# Substitutions in a minibinder against a bacterial DUF1830 protein

The target was a bacterial DUF1830 domain-containing protein.

Target sequence: METDEVIALLDKHKYIVESYVLVRELKICLNVGAVHFYPKIRIKIWKSSVNSREPFHFTVSHNVHTPTQFGPYYPSVAQAVTESQAIHSAISAITTFLVSAINEGHEPSDDWLVPNEDF

Starting minibinder: SVVELLRRAQRLLREGKGPELKAILEQIKNIYNRKPPEGKRTAEEDARIQRQLLAVLREFERRQ

Computed backbone of the complex, before any changes:
């Protein structure tokens, strides 16, 4: 059953007011330019039943916490117009901070990848 | 806005107003620690802001 068919089915149910249907899960291995640092993350892309302008939403398996940050990074914008834009934004929410910390001379660590308990 | 709070923090640092600066830095910390955070910013904007915020914190701690 296609994603939009599932949304349409759920929209007919009188007690459902909002749904997010999983479109895609990605497992990716990153190379951000540091030797011996190839972090693995998962990305989920969801389609919203209520956000017609930006119906695609992402979640990431890890939130990045490098020395250039106050704490783990939680994206303030996780919605997108297209699935492709959602995927790009999800990758950027991780790689931007990893690249920034490496460019400032910090030694990469697996501790920079903080598990997202809400994934 | 986080950008306005950061500019205010930078000004308070220049003026040597330690207690007021501490209060602003906690406000900014709380914005970033919310799930979801307040405001709508790209990852690139947030990376730049957080680097500037940490520069303020480092300089404040150096002066103590």
């Amino acid at each position: 059953m296609e994603t939009d068919e599932v949304i349409a089915l759920l929209d007919k149910h009188k007690y459902i007011v909002e749904s997010y249907v999983l479109v895609r899960e990605l497992k990716i291995c990153l190379n951000v330019g540091a030797v011996h640092f190839y972090p693995k993350i998962r990305i989920k892309i969801w389609k919203s039943s209520v956000n017609s302008r930006e119906p695609f939403h992402f979640t990431v398996s890890h939130n990045v916490h490098t020395p250039t940050q106050f704490g783990p990074y939680y994206p303030s914008v996780a919605q997108a117009v297209t699935e492709s834009q959602a995927i790009h934004s999800a990758i950027s929410a991780i790689t931007t901070f990893l690249v920034s910390a490496i460019n400032e001379g910090h030694e990469p660590s697996d501790d920079w990848l903080v598990p997202n308990e809400d994934f | 806005s986080v950008v306005e709070l950061l500019r205010r923090a930078q000004r308070l640092l220049r003026e040597g107003k330690g207690p007021e600066l501490k209060a602003i830095l906690e406000q900014i910390k709380n914005i970033y620690n919310r799930k979801p955070p307040e405001g709508k910013r790209t990852a690139e904007e947030d990376a730049r802001i957080q680097r500037q915020l940490l520069a303020v914190l480092r300089e404040f701690e150096r002066r103590q």

All structures and binding effects described here were computed, not measured.

## 1. G39T/A43D/R51L

In the starting binder, which was the first reference, loop residue Gly39 grazed target Ser76. On helix 3, Ala43 rested against target Tyr73, while Arg51 made a hydrogen bond to target Ser100 and a salt bridge to Glu104.

Predicted engagement of the target waned sharply, and the mutant could not be placed reliably. Leucine cannot make the polar bonds of Arg51, which may have contributed, but the simultaneous substitutions left the cause open.

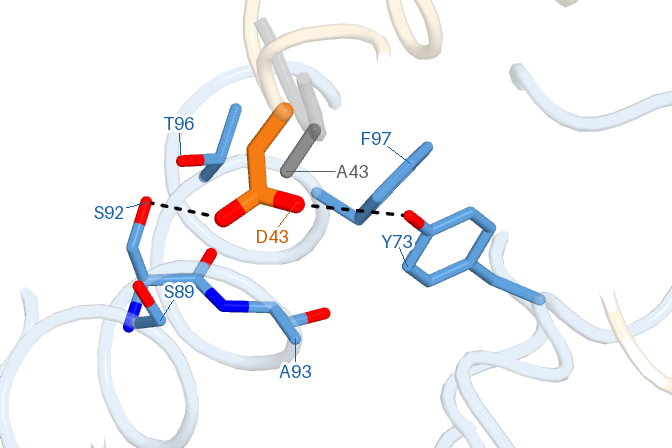
A43D near target Tyr73, Thr96 and Phe97, with the old side chain gray, the new one orange and target residues blue. Throughout, dashed lines are the polar contacts of just the one model drawn; some don't hold up in repeat predictions, and the text doesn't count them.

## 2. A47M/R51E/L53R

These substitutions all lay on binder helix 3, where Ala47 contacted target Phe97, Arg51 bonded to target Ser100 and Glu104, and Leu53 leaned on target Phe70.

With them installed, the design was predicted to be a far inferior binder. No dependable complex emerged. Plausibly, the new glutamate repelled target Glu104, or arginine was a poor replacement for a nonpolar contact with Phe70.

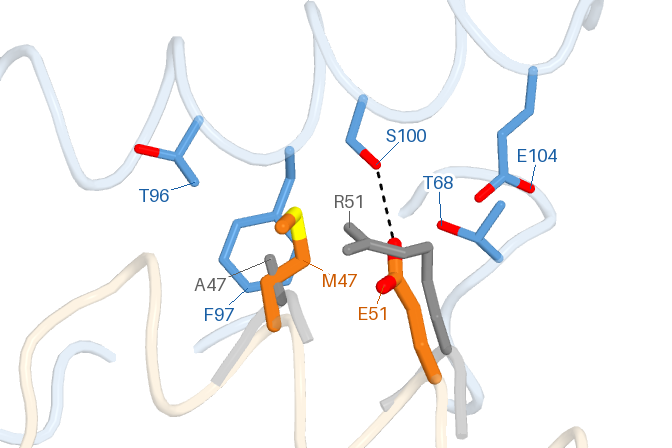
A47M and R51E with target Phe97, Ser100 and Glu104.

## 3. K29R

Binder Lys29, on helix 2, lay against target Phe70. K29R was computed to be about neutral for binding and was not kept.

Arg29 still met the ring, probably because both side chains offer a long aliphatic stem. Elsewhere, binder Ile28 reached Phe70, and Gly39 and Arg41 gained backbone hydrogen bonds to target Ser76 and Tyr73, respectively. Perhaps offsetting this, binder Asp46 lost its hydrogen bond to Tyr73 and Pro37 left target Pro75.

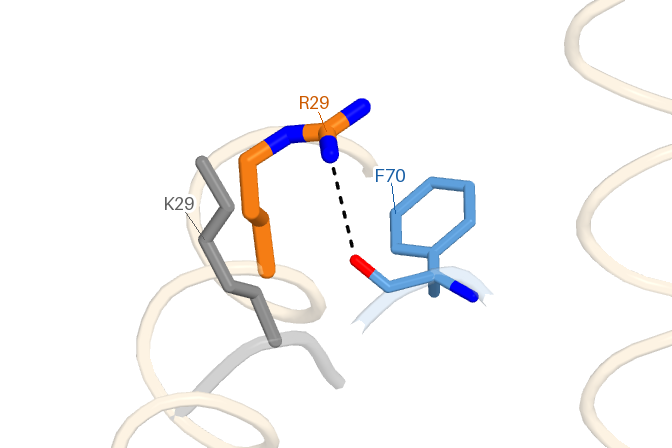
K29R beside target Phe70.

## 4. A47L

Binder Ala47 presented its methyl group from helix 3 to target Phe97. Our model estimated that A47L did not appreciably change binding, so alanine stayed.

Leu47 touched target Thr96 and Ser100 as well as Phe97. There was apparently room for a larger nonpolar side chain, but the wider contact brought no predicted advantage.

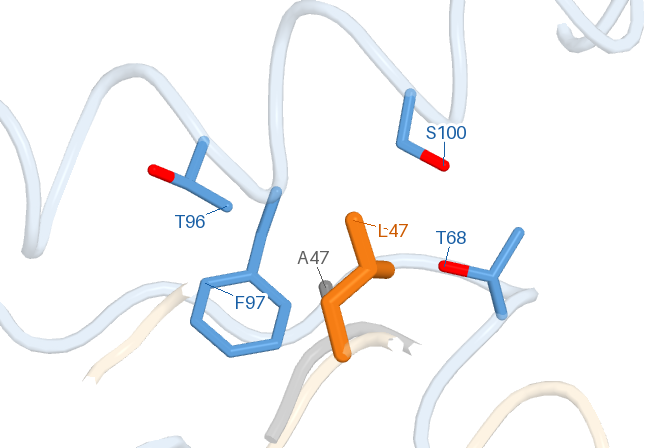
A47L among target Thr96, Phe97 and Ser100.

## 5. R34E/A43M

Arg34 in the binder loop only brushed target Tyr74, and Ala43 on helix 3 sat against target Tyr73. When binding was modelled for this mutant, the result was a large loss relative to the reference.

There was no trustworthy bound structure to inspect. Methionine may have fitted poorly beside Tyr73, although the charge reversal at binder position 34 could equally have mattered.

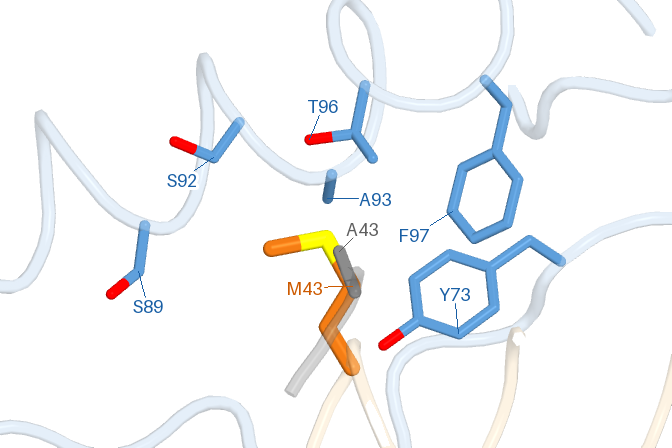
A43M with target Tyr73, Ala93, Thr96 and Phe97.

## 6. K29D/L53K

Binder Lys29 on helix 2 and Leu53 on helix 3 both contacted target Phe70. Bearing K29D/L53K, the binder was expected to bind much less strongly.

Its position on the target was uncertain. Aspartate lacks the long stem of lysine, and Lys53 put a charge where a hydrocarbon had been, so together they likely spoiled the nonpolar surroundings of the ring.

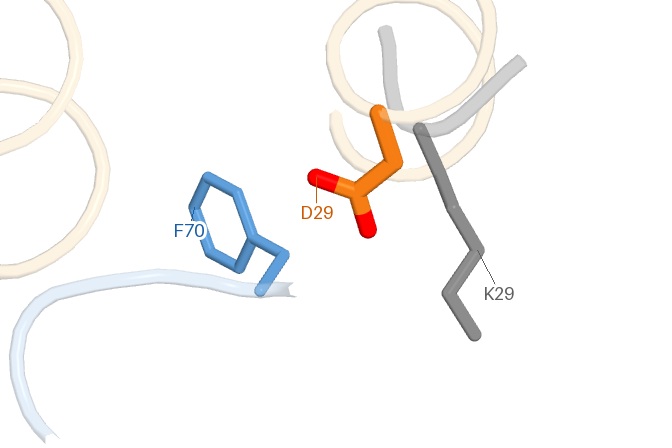
K29D next to target Phe70.

## 7. R34M/A43S/L53Q

Binder loop residue Arg34 skimmed target Tyr74, while Ala43 and Leu53 on helix 3 met target Tyr73 and Phe70, respectively. Modelled engagement of the target fell steeply in this mutant.

No convincing complex was found. Serine and glutamine both brought polar groups to positions that had made nonpolar contact with aromatic rings, a possible cost that could not be separated from the effect of R34M.

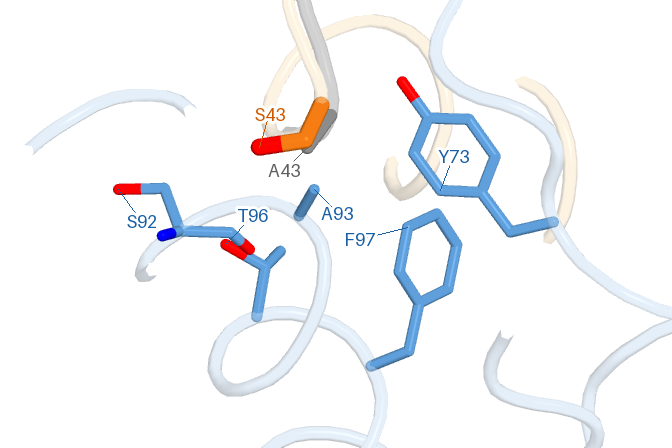
A43S near target Tyr73, Thr96 and Phe97.

## 8. G39L

Gly39, in the binder loop preceding helix 3, had only marginal contact with target Ser76. G39L was predicted to be unfavorable for binding, and the starting design remained the reference.

The mutant had no reliable placement, and here a single substitution was responsible. Glycine allows backbone angles that other residues adopt poorly, so it may have let the loop take the shape needed to lie along the target.

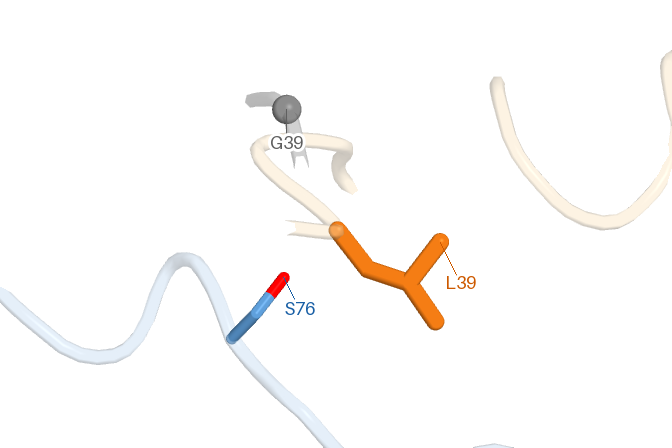
G39L beside target Ser76.

## 9. R51K

From helix 3, binder Arg51 hydrogen-bonded to target Ser100 and paired with target Glu104. R51K came out roughly neutral for predicted binding and was not adopted.

Lys51 kept the salt bridge but not the bond to Ser100. This suggested that positive charge near Glu104 was the more useful part of what arginine supplied.

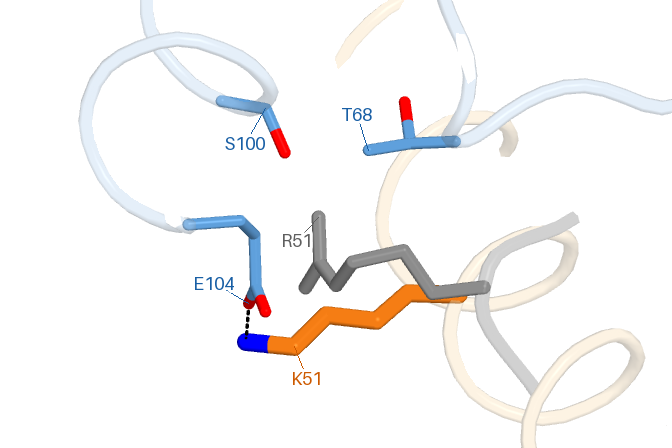
R51K with target Ser100 and Glu104.

## 10. K35M/L53V

Binder Lys35, in the loop, lay along target Tyr74, and Leu53 on helix 3 touched target Phe70. Our model estimated that K35M/L53V diminished binding.

Both new residues kept those partners. Binder Tyr32 also reached Phe70 and Asp46 bonded to target Ser76, but binder Arg41 lost its backbone hydrogen bond to Ser76 and Pro37 slipped off target Pro75. The altered loop contacts, the missing charge or valine's low helix propensity could each have contributed.

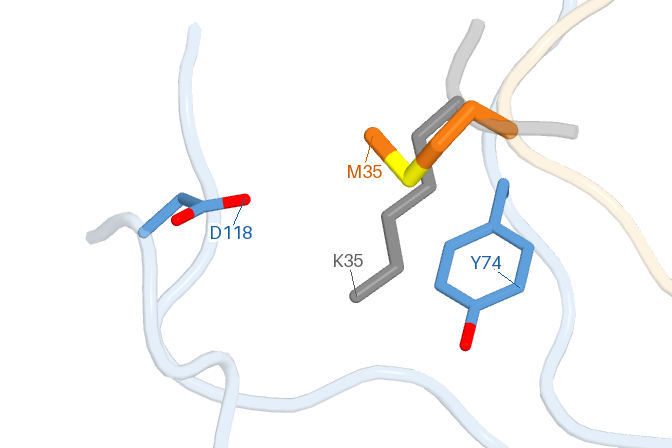
K35M near target Tyr74 and Asp118.

## 11. G39N/Q50T

Binder loop residue Gly39 lightly touched target Ser76. Gln50 on helix 3 rested on target Gln69 and hydrogen-bonded to the backbone of Phe70. Computed binding for this mutant showed a heavy loss relative to the reference.

No bound arrangement was credible. Threonine was probably too short to reproduce the glutamine's bond, but the loop glycine had also gone, so the blame could not be divided.

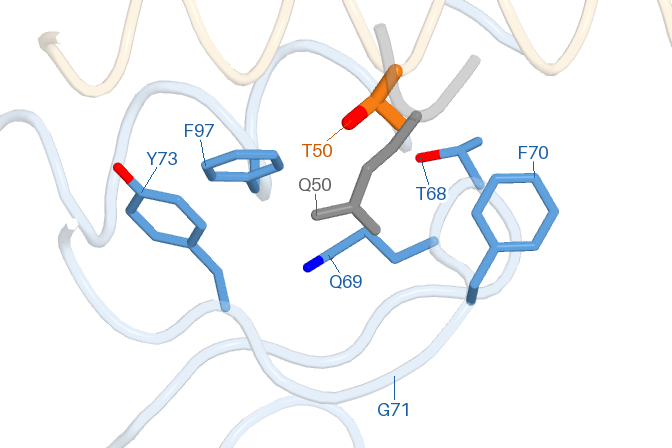
Q50T with target Gln69, Phe70 and Gly71.

## 12. E44N

Binder Glu44, early in helix 3, made only glancing contact with target Ser92 and Thr96. Bearing E44N, the binder was predicted to bind with essentially unchanged strength, and the substitution was dropped.

Asn44 just grazed Thr96. The position seemed too peripheral for the loss of its charge to matter much.

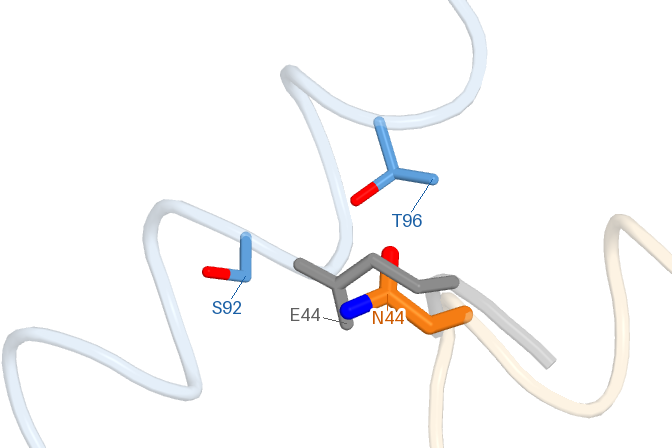
E44N near target Ser92 and Thr96.

## 13. G39A/D46G

Gly39 in the binder loop brushed target Ser76, while Asp46 on helix 3 both lay against target Tyr73 and hydrogen-bonded to it. Predicted engagement of the target waned greatly.

The complex could not be modelled with confidence. D46G removed the side chain facing Tyr73 and may have loosened the helix, while G39A may have restricted the loop. Neither was tested alone.

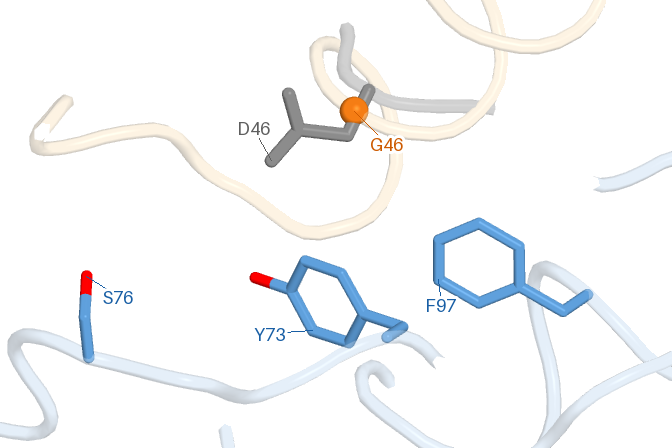
D46G with target Tyr73, Ser76 and Phe97.

## 14. R41L/A43P/A47E

Binder loop residue Arg41 bonded through its backbone to target Ser76. On helix 3, Ala43 met target Tyr73 and Ala47 met target Phe97. With R41L/A43P/A47E installed, the design was computed to be an inferior binder.

Even so, Leu41 made backbone hydrogen bonds to target Tyr73 and Ser76, Pro43 spread over target Tyr73, Ser92, Ala93, Thr96 and Phe97, and Glu47 added a hydrogen bond to target Ser100. Binder Ile28, Tyr32 and Gly39 gained contacts too, but Pro37 came away from target Tyr74, Pro75 and Ser76. That loss, or the cost of a carboxylate beside Phe97, may have outweighed the additions.

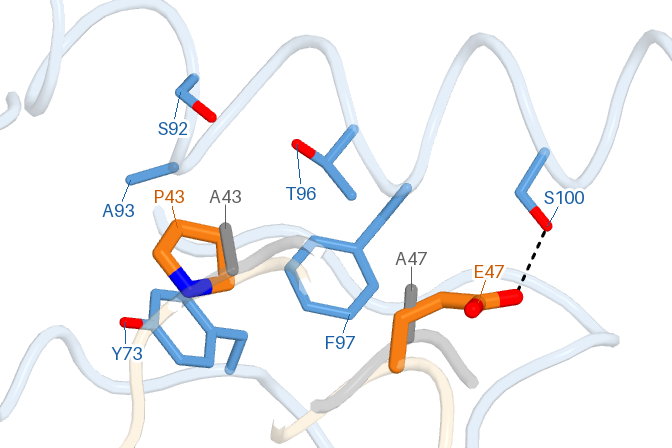
A43P and A47E with target Tyr73, Thr96, Phe97 and Ser100.

## 15. L25A/I28P/R51K

Binder Leu25 and Ile28, on helix 2, sat at the fringe of target Phe70, and Arg51 on helix 3 bonded to target Ser100 and Glu104. The combination was strongly unfavorable for predicted binding.

No reliable complex resulted. Since R51K alone had been neutral, suspicion fell on helix 2, where proline could have disrupted the backbone and alanine could have weakened the binder's own packing.

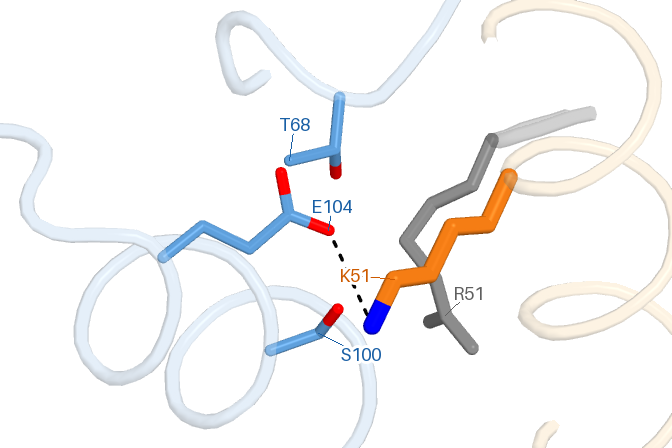
R51K near target Thr68, Ser100 and Glu104.

## 16. G39N/L54V

Binder loop residue Gly39 skimmed target Ser76, and Leu54 on helix 3 contacted target Thr68. Our model estimated that G39N/L54V reduced binding, leaving the starting design as the reference.

Val54 touched target Thr68 and Phe70, while Asn39 hardly reached target Ser76 and Val77. Next to it, binder Lys40 lost Val77 and Arg41 lost its backbone bond to Ser76. This fitted the idea that glycine shaped the loop, without excluding a cost from valine.

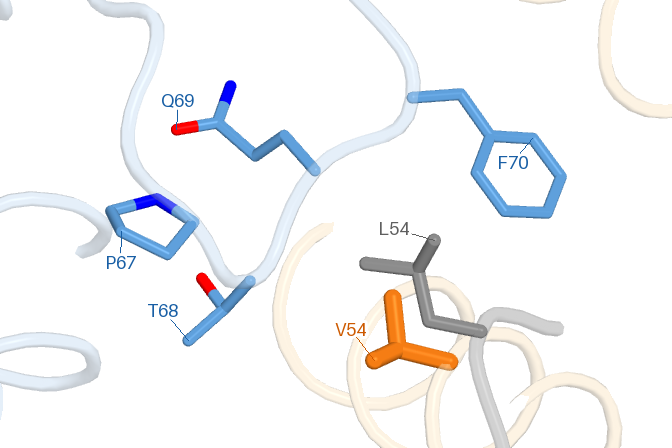
L54V with target Thr68, Gln69 and Phe70.

## 17. I28M/K40R

Ile28 on binder helix 2 scarcely reached target Phe70, and Lys40 in the loop rested on target Val77. When binding was modelled, the result was a gain over the reference, and this mutant became the new reference.

Arg40 kept the Val77 contact and added a salt bridge to target Glu54, whereas Met28 had no persistent target contact. Arginine's reach and broad charged group offered the likelier explanation, although neither substitution was isolated.

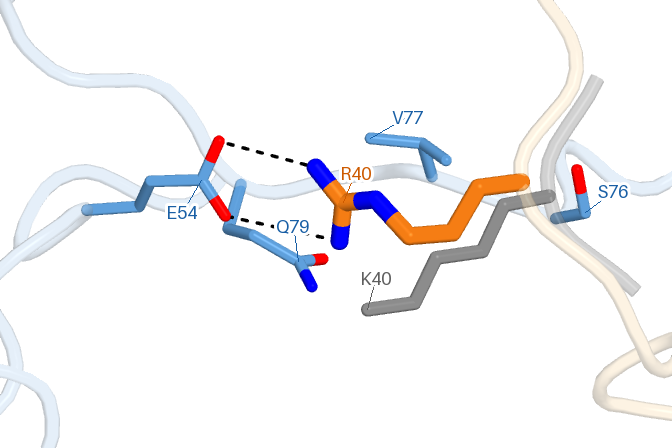
K40R with target Glu54 and Val77.

## 18. P37Q/E38P/L57K

In the binder loop, Pro37 lay across target Tyr74, Pro75 and Ser76, and Glu38 grazed Ser76. Leu57 on helix 3 only brushed target Phe70. Bearing P37Q/E38P/L57K on top of I28M/K40R, the binder was predicted to bind more strongly and became the reference.

Gln37 hydrogen-bonded to the backbone of target Tyr74 while staying against Tyr74 and Ser76. Pro38 and Lys57 remained marginal. Binder Lys35 gained a hydrogen bond to target Asn116, Ala43 reached target Thr96, and Arg51 settled against target Glu104. Glutamine offers a donor that proline lacks, and Pro38 may have stiffened the loop, but only the full set could be credited.

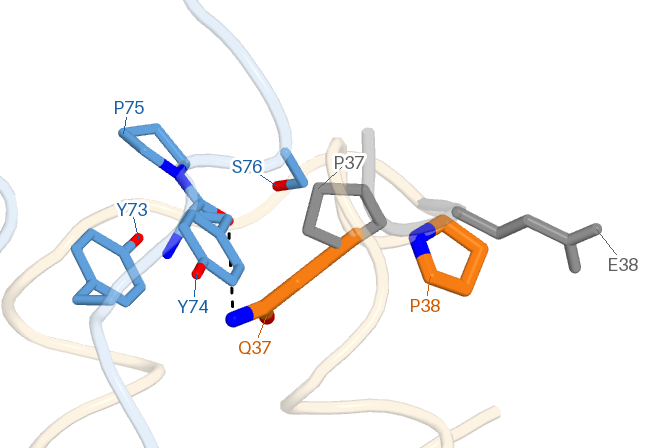
P37Q and E38P along target Tyr74, Pro75 and Ser76.

## 19. L53A

Binder Leu53, on helix 3, leaned on target Phe70. Predicted engagement of the target intensified with L53A, and the substitution was carried forward.

Ala53 still touched Phe70, and binder Met28 now lay against the ring too. The smaller side chain may have let Phe70 settle between helices 2 and 3. Alanine is also nonpolar, unlike the arginine, lysine and glutamine tried here, and suits a helix better than valine. Those four, however, had come with other substitutions and in an earlier reference.

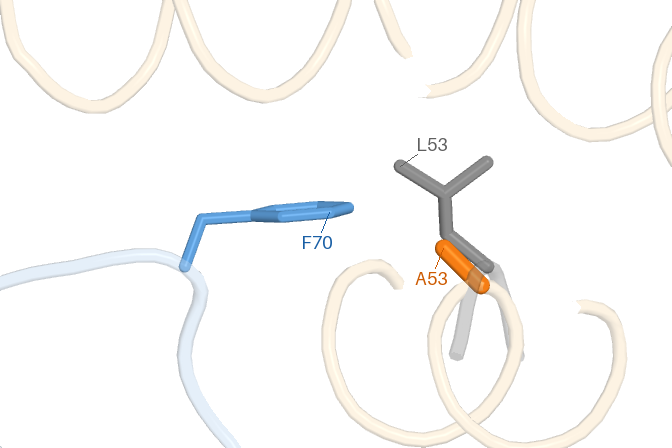
L53A beside target Phe70.

## The resulting design

The best design overall carried I28M/P37Q/E38P/K40R/L53A/L57K, and its predicted binding was far better than that of the starting minibinder.

Final sequence: SVVELLRRAQRLLREGKGPELKAILEQMKNIYNRKPQPGRRTAEEDARIQRQALAVKREFERRQ

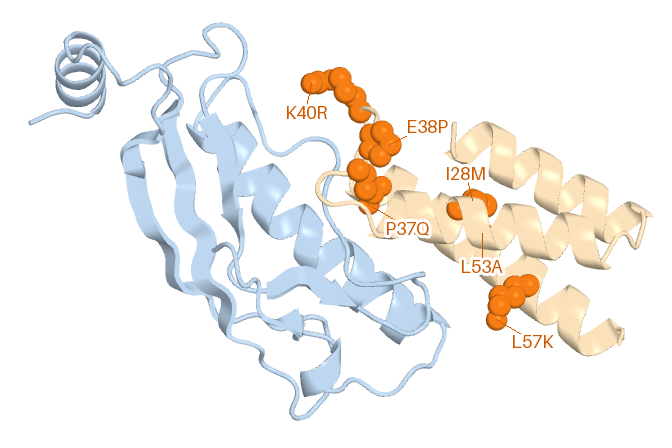
The whole final complex, with the target pale blue, the binder pale orange and side chains that differ from the start as orange spheres.

## What this target wanted from a binder

The predictions favored a close, largely nonpolar cradle for target Phe70. In the confidently modelled final complex, it consisted of binder Met28, Lys29 and Tyr32 on helix 2, and Gln50, Ala53 and Leu54 on helix 3. Position 53 did best with a small side chain, position 29 accepted lysine or arginine, and Gln50 also bonded to the target backbone.

Elsewhere on helix 3, the favored design kept a small Ala43 against target Tyr73 and Thr96, with Asp46 hydrogen-bonded to Tyr73. Alanine or leucine served at binder position 47 against target Phe97, and arginine or lysine at position 51 opposite target Glu104.

In the loop, the predictions favored glycine at 39, a hydrogen-bonding Gln37 facing the backbone of target Tyr74, and a cationic Arg40 reaching target Glu54 and Val77. Binder Lys35 lay on Tyr74 and paired with target Asp118, while the backbone of Arg41 held target Ser76.

The predictions argued against replacing Gly39, since every mutant that did so fared worse. On the weaker evidence of combined substitutions, they also disfavored charged or polar residues at 53, aspartate at 29, proline in helix 2, loss of the positive charge at 51, and replacement of Ala43, Asp46 or Gln50. Added contacts did not by themselves improve predicted binding, particularly when the loop gave up existing ones.